The target is a nuclear transport factor 2 family protein from Micrococcales: MSRPFSDAERVLLQRLASAAPDAGLLLAQVALAEHDGWWFEGSQSFDIATPDHAPEYFAGRLLSDGRQIGPGCSVRVDGAKPDSDANYIGEIFLWLRDGRLTAMEYYWVTDEMPDSLPRLDQLVD

The starting design is a 67-residue minibinder: MKLRVVLVDEGVDEDGILRYEVEVVDDDGRVLARVVARVPADSEPPELYSARQELYKAAYKIIRALQ

The binder's first strand runs across the target's sheet, meeting target Ile69, Glu91, Trp95 and Tyr107. Its first helix reaches target Trp39 and Phe40 and follows the stretch from Glu105 to Asp111. All structures and binding effects described here are computed, not measured.

## Candidate 1

The substitution p.Tyr49Leu replaces a binder helix residue resting against target Trp39 and Phe40. The predicted verdict is strongly destabilizing for binding, so the starting design remains the reference, the best design so far. The pose shifts, and leucine meets target Phe40, Trp108 and Met113. The tyrosine ring may help seat the helix against target Trp39.

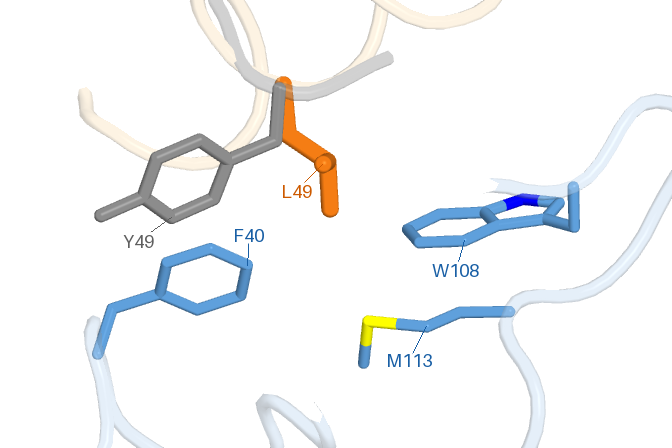
The p.Tyr49Leu site, with the old binder laid onto the new pose, shows the old side chain in gray, the new in orange, and target Phe40, Trp108 and Met113 in blue. These views use one predicted model apiece and draw its polar contacts as dashes; the text goes by what most predictions agree on, which may be fewer bonds.

## Candidate 2

On the binder strand, p.Val8Ser changes a residue that only grazes target Arg61 and Leu63. Relative to the reference, it reduces predicted binding. Serine still brushes target Leu63, so local contacts explain little, although binder Val5 loses its backbone hydrogen bond to target Tyr88.

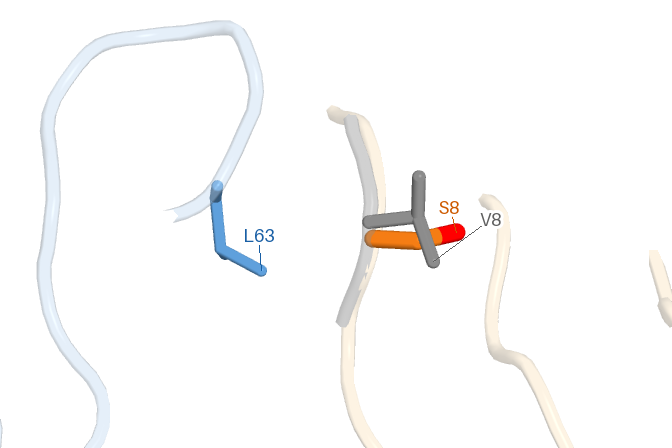
The p.Val8Ser site is shown with target Leu63, the old binder overlaid on the new pose.

## Candidate 3

With p.Tyr49Arg, a charged side chain replaces the ring beside target Trp39 and Phe40. The computed binding outlook is strongly negative. Arginine still touches target Trp39 and forms a salt bridge with Asp47 but leaves Phe40, suggesting that an ion pair cannot replace the aromatic packing.

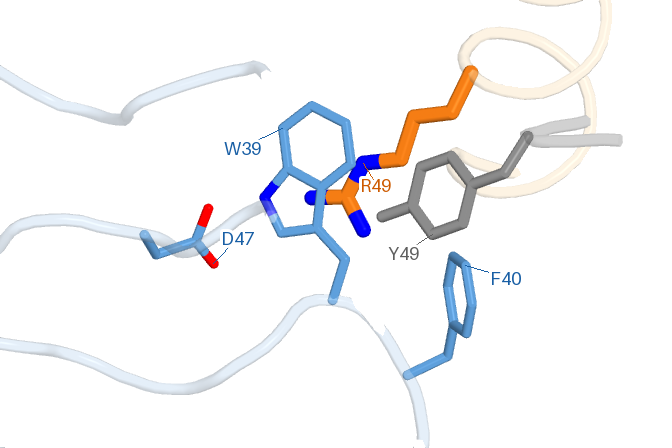
The p.Tyr49Arg site is shown with target Trp39, Phe40 and Asp47.

## Candidate 4

This candidate combines p.Lys2Ala and p.Val6Ile on the strand. The lysine touches target Asp83 near the like-charged Arg76, while the valine skims target Tyr107. The pair is a predicted improvement and becomes the reference. Alanine keeps the target Asp83 contact, isoleucine meets target Glu91, and binder Arg4 gains contact with target Tyr88. Reduced repulsion and added packing may both contribute, but neither substitution is tested alone.

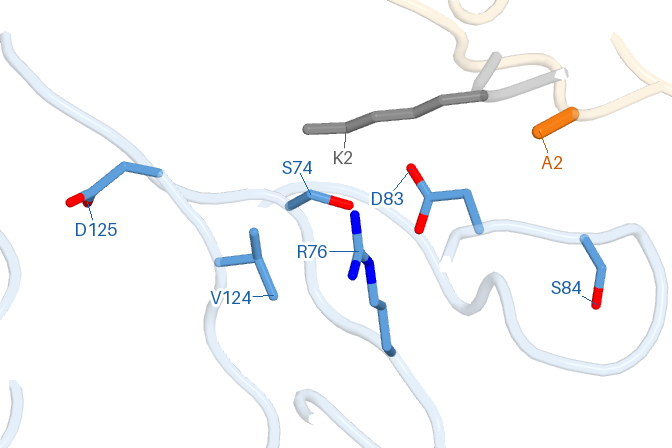
The p.Lys2Ala site is shown with nearby target residues, including Arg76, Asp83 and Ser84.

## Candidate 5

The substitution p.Leu7Lys alters a strand residue that lies against target Ile69 and Trp95 and bonds through its backbone to Tyr107. It is modelled as strongly destabilizing for binding. The pose shifts, and lysine retains only the target Ile69 contact. This hydrophobic patch probably accommodates a charge poorly.

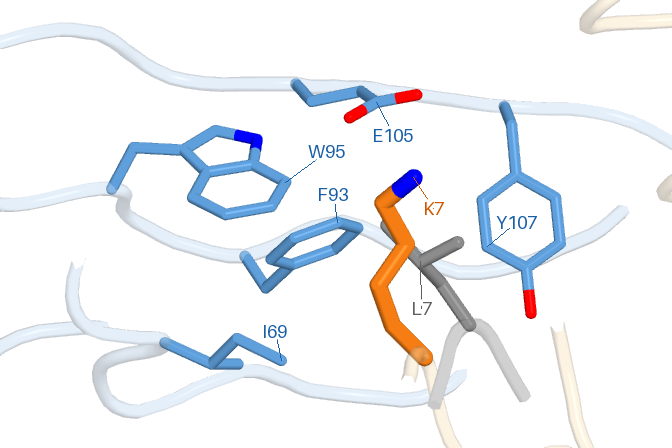
The p.Leu7Lys site is shown with target Ile69, Phe93, Trp95, Glu105 and Tyr107.

## Candidate 6

In the helix, p.Gln53Lys replaces a glutamine that leans on target Trp108 and hydrogen-bonds to its backbone. Predicted binding falls far below that of the reference. The binder cannot be placed reliably, so new contacts are unknown. A charge may be costly where a neutral amide meets the target backbone.

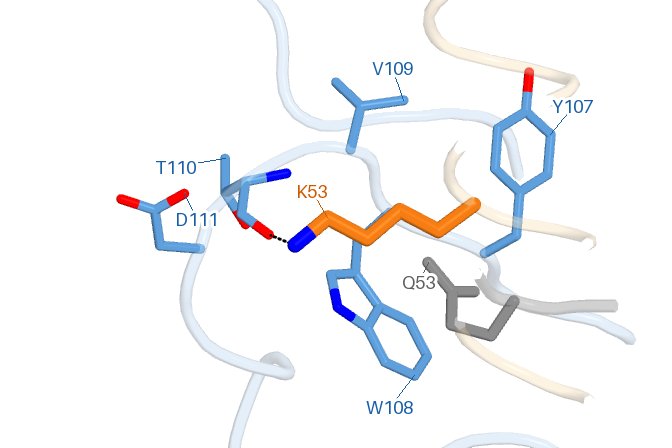
The p.Gln53Lys site is shown with target Tyr107 through Asp111.

## Candidate 7

With p.Gln53His, a ring replaces the same amide beside target Trp108. The computed outlook is neutral, and the reference stands. Histidine contacts and hydrogen-bonds to target Trp108 and also bonds to the Thr110 backbone. A polar, largely uncharged ring appears able to fill glutamine's role.

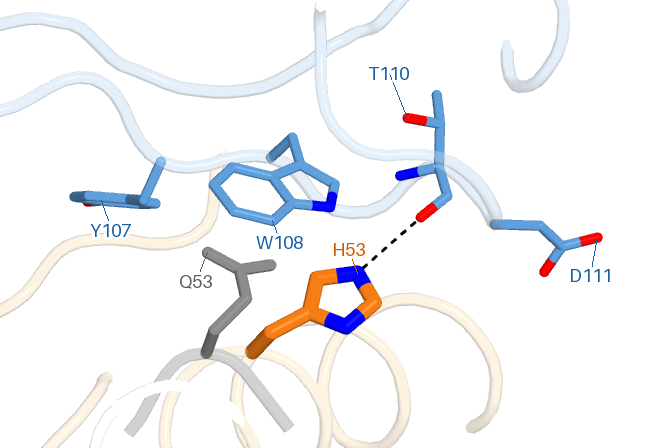
The p.Gln53His site is shown with target Tyr107, Trp108, Thr110 and Asp111.

## Candidate 8

The substitution p.Arg52Trp changes a helix residue that forms a salt bridge with target Glu105. A large impairment is predicted. The binder adopts a different pose, with tryptophan against target Trp39. The lost ion pair, the added bulk or both may be responsible.

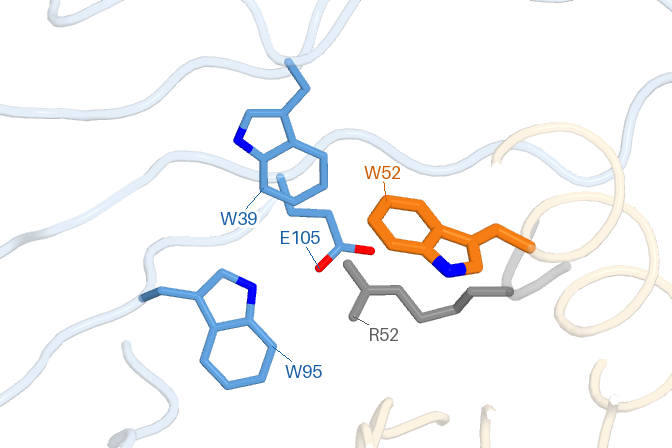
The p.Arg52Trp site is shown with target Trp39, Trp95 and Glu105.

## Candidate 9

Here p.Gly11Ser accompanies p.Lys57Arg. The strand glycine grazes target Ser64 and Asp65, while the helix lysine contacts target Val109 and bonds to the Asp111 backbone. The predicted verdict is neutral, and neither is kept. Serine stays peripheral, while arginine contacts target Trp108 and Val109, bonds to the Thr110 backbone and pairs with Asp111. These added contacts bring no evident net benefit.

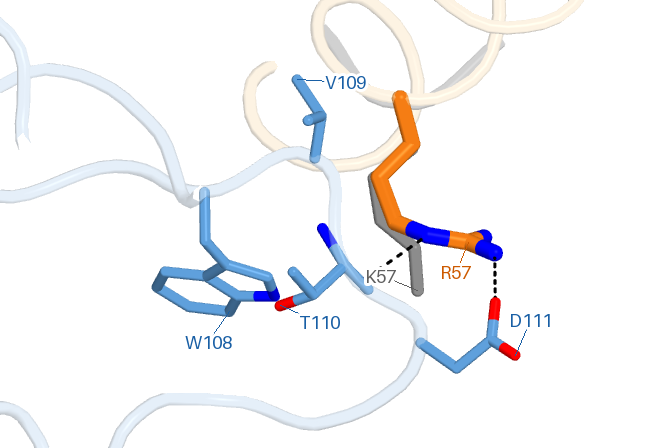
The p.Lys57Arg site is shown with target Trp108 through Asp111.

## Candidate 10

The substitution p.Val8Gln replaces a residue in marginal contact with target Arg61, Leu63 and Ile69. It does essentially nothing to predicted binding, and valine stays. Glutamine brushes target Arg61 and Leu63. Since glutamine is tolerated, polarity alone seems unlikely to explain the earlier serine result.

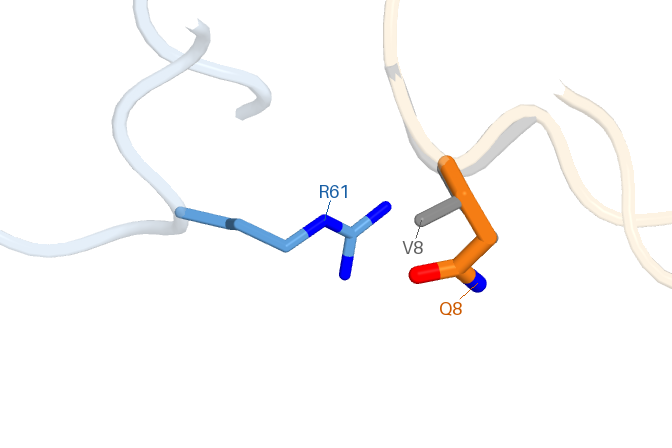
The p.Val8Gln site is shown with target Arg61.

## Candidate 11

With p.Gln53Glu, a similarly sized acid replaces the amide bonded to the target Trp108 backbone. The computed outlook is strongly negative, and no dependable binding geometry emerges. Glutamate adds a charge and lacks the amide's hydrogen-bond donor. Together with the lysine and histidine results, this suggests a preference for an uncharged donor.

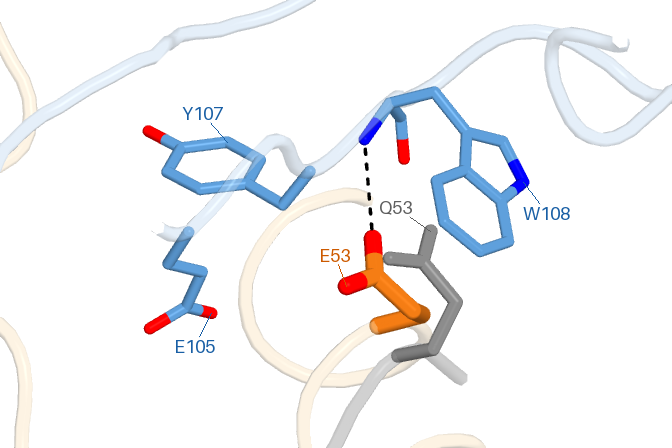
The p.Gln53Glu site is shown with target Glu105, Tyr107 and Trp108.

## Candidate 12

In the helix, p.Tyr60Val replaces a residue that hydrogen-bonds to target Asp85 and rests on Tyr88 and Val109. An impairment is predicted. Valine retains only the target Val109 contact, probably because it lacks tyrosine's reach and hydroxyl.

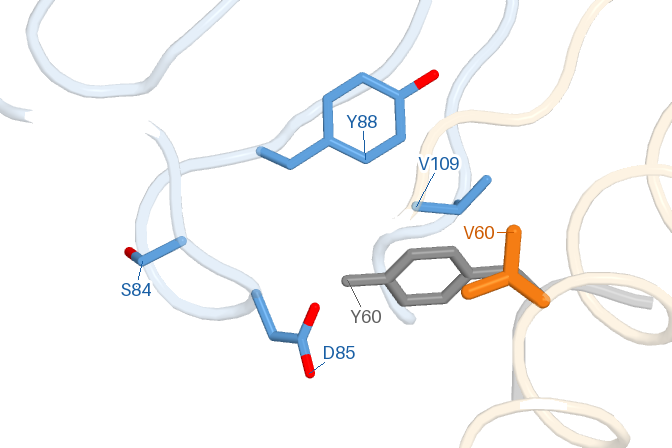
The p.Tyr60Val site is shown with target Ser84, Asp85, Tyr88 and Val109.

## Candidate 13

This candidate pairs p.Val5Phe with p.Tyr49Trp. The valine's backbone bonds to target Tyr88 and Tyr107, and the tyrosine lies against target Trp39 and Phe40. The pair is modelled as strongly destabilizing for binding. Tryptophan preserves the aromatic contacts, whereas phenylalanine touches target Tyr107 and Val109 without the backbone bonds. Binder Arg4 also loses its salt bridge to target Glu91. Disruption of the strand is plausible, but the two substitutions cannot be separated.

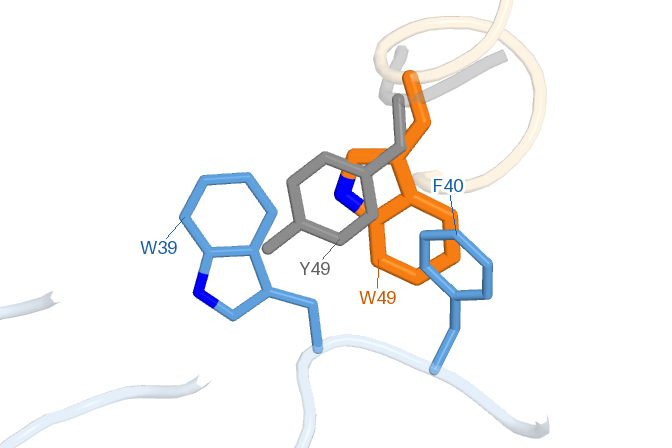
The p.Tyr49Trp site is shown with target Trp39 and Phe40.

## Candidate 14

The substitution p.Glu10Ser replaces a strand residue that forms a salt bridge with target Arg67. It improves predicted binding and is carried into the reference. Serine makes backbone-to-backbone hydrogen bonds with target Ser64 and Asp65, with further bonds to Asp65 and Arg67. Binder Leu7 and Val8 gain backbone bonds to target Arg61. A smaller, uncharged residue may let the strand settle against this acidic loop.

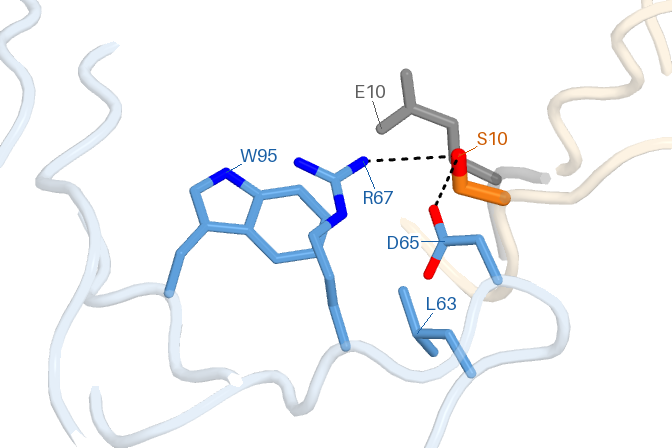
The p.Glu10Ser site is shown with target Leu63, Asp65, Arg67 and Trp95.

## Candidate 15

With p.Ser10Val, a nonpolar residue replaces the serine bonded to target Ser64, Asp65 and Arg67. The computed outlook is positive, and this candidate becomes the reference. Valine keeps the backbone pairing and nestles against target Leu63 and Asp65, while binder Glu44 gains a salt bridge to target Arg67. The hydroxyl appears dispensable, and valine's packing and preference for strands may explain the gain.

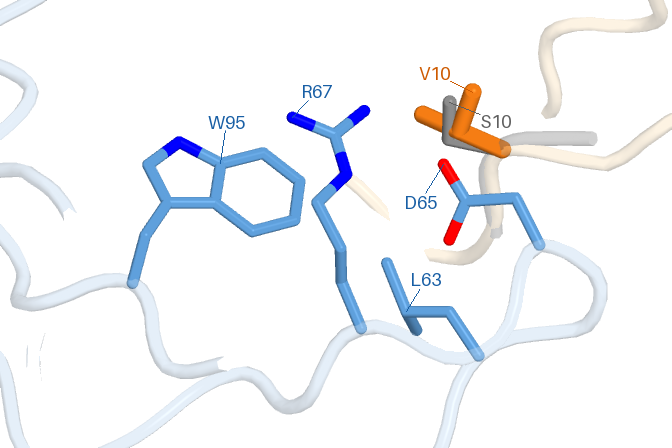
The p.Ser10Val site is shown with target Leu63, Asp65, Arg67 and Trp95.

## Candidate 16

The substitution p.Arg64Asn shortens a helix residue that touches target Asp85 and forms a salt bridge with it. The prediction is a wash, so arginine stays. Asparagine hydrogen-bonds to the same aspartate, which may compensate for the lost ion pair.

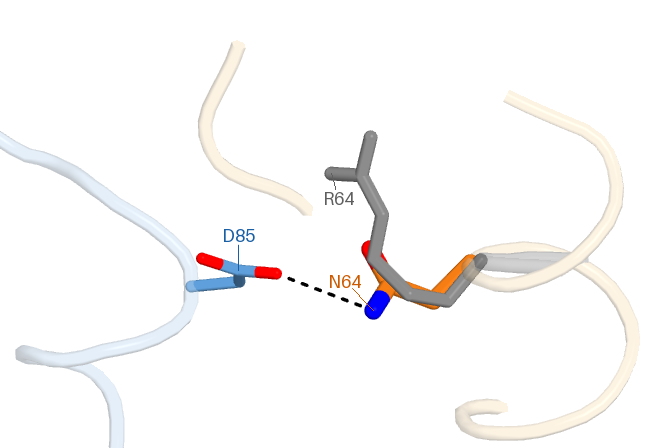
The p.Arg64Asn site is shown with target Asp85.

## Candidate 17

Here p.Arg4Val accompanies p.Lys61His. The strand arginine contacts target Tyr88 and pairs with Glu91, while the helix lysine pairs with target Asp111. The predicted verdict is strongly destabilizing for binding. Neither new residue holds a consistent target contact, and binder Val5 loses its backbone bonds to target Tyr88 and Tyr107. The lost salt bridges probably matter, although their separate contributions are unresolved.

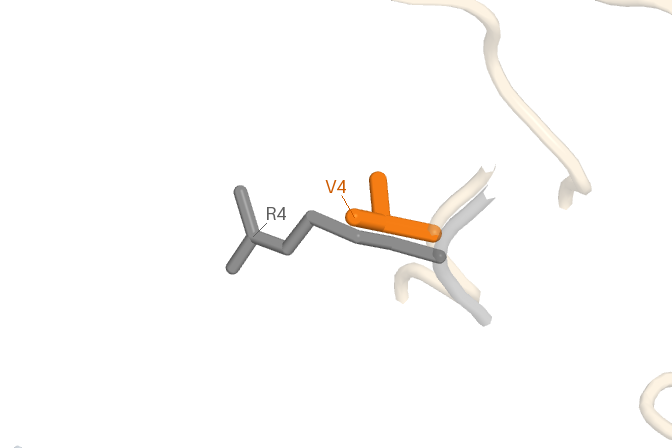
The p.Arg4Val site is shown with the old binder overlaid on the new pose and no target residue near enough to draw.

## Final design and target preferences

The best design carries p.Lys2Ala, p.Val6Ile and p.Glu10Val. It is predicted to bind far better than the starting design, and its interface is modelled with confidence.

Its sequence is: MALRVILVDVGVDEDGILRYEVEVVDDDGRVLARVVARVPADSEPPELYSARQELYKAAYKIIRALQ

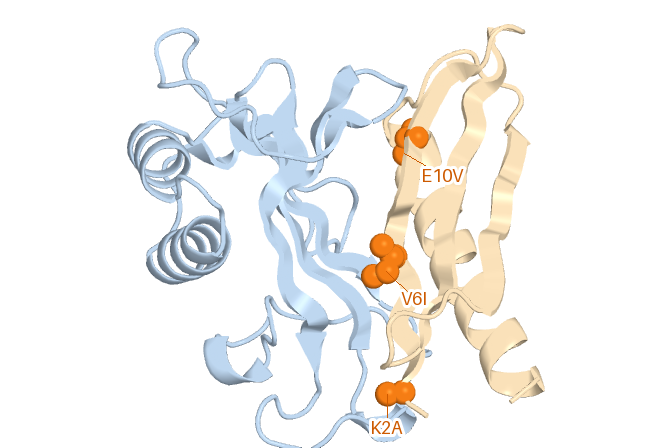
The final complex shows the target in pale blue, the binder in pale orange and the side chains that differ from the start as orange spheres.

The predictions favor a binder strand held by backbone hydrogen bonds, with hydrophobic Leu7 against target Ile69 and Trp95. Binder position 10 does best with a small, uncharged residue beside target Leu63 to Asp65, with valine ahead of serine and serine ahead of glutamate. Binder Ala2 and Ile6 are favored as a pair.

Along the binder helix, the predictions favor Tyr49 by target Trp39, Arg52 opposite target Glu105, and Tyr60 against target Tyr88 and Val109. Binder position 53 suits an uncharged hydrogen-bond donor, glutamine or histidine, beside target Trp108. There is some latitude elsewhere in the binder, which tolerates Gln8, Asn64, or Ser11 together with Arg57.

The predictions disfavor lysine at binder position 7, serine at 8, leucine or arginine at 49, tryptophan at 52, either charge at 53 and valine at 60. They also argue against enlarging binder Val5 and Tyr49 together, and against jointly removing the salt bridges that binder Arg4 and Lys61 make with target Glu91 and Asp111.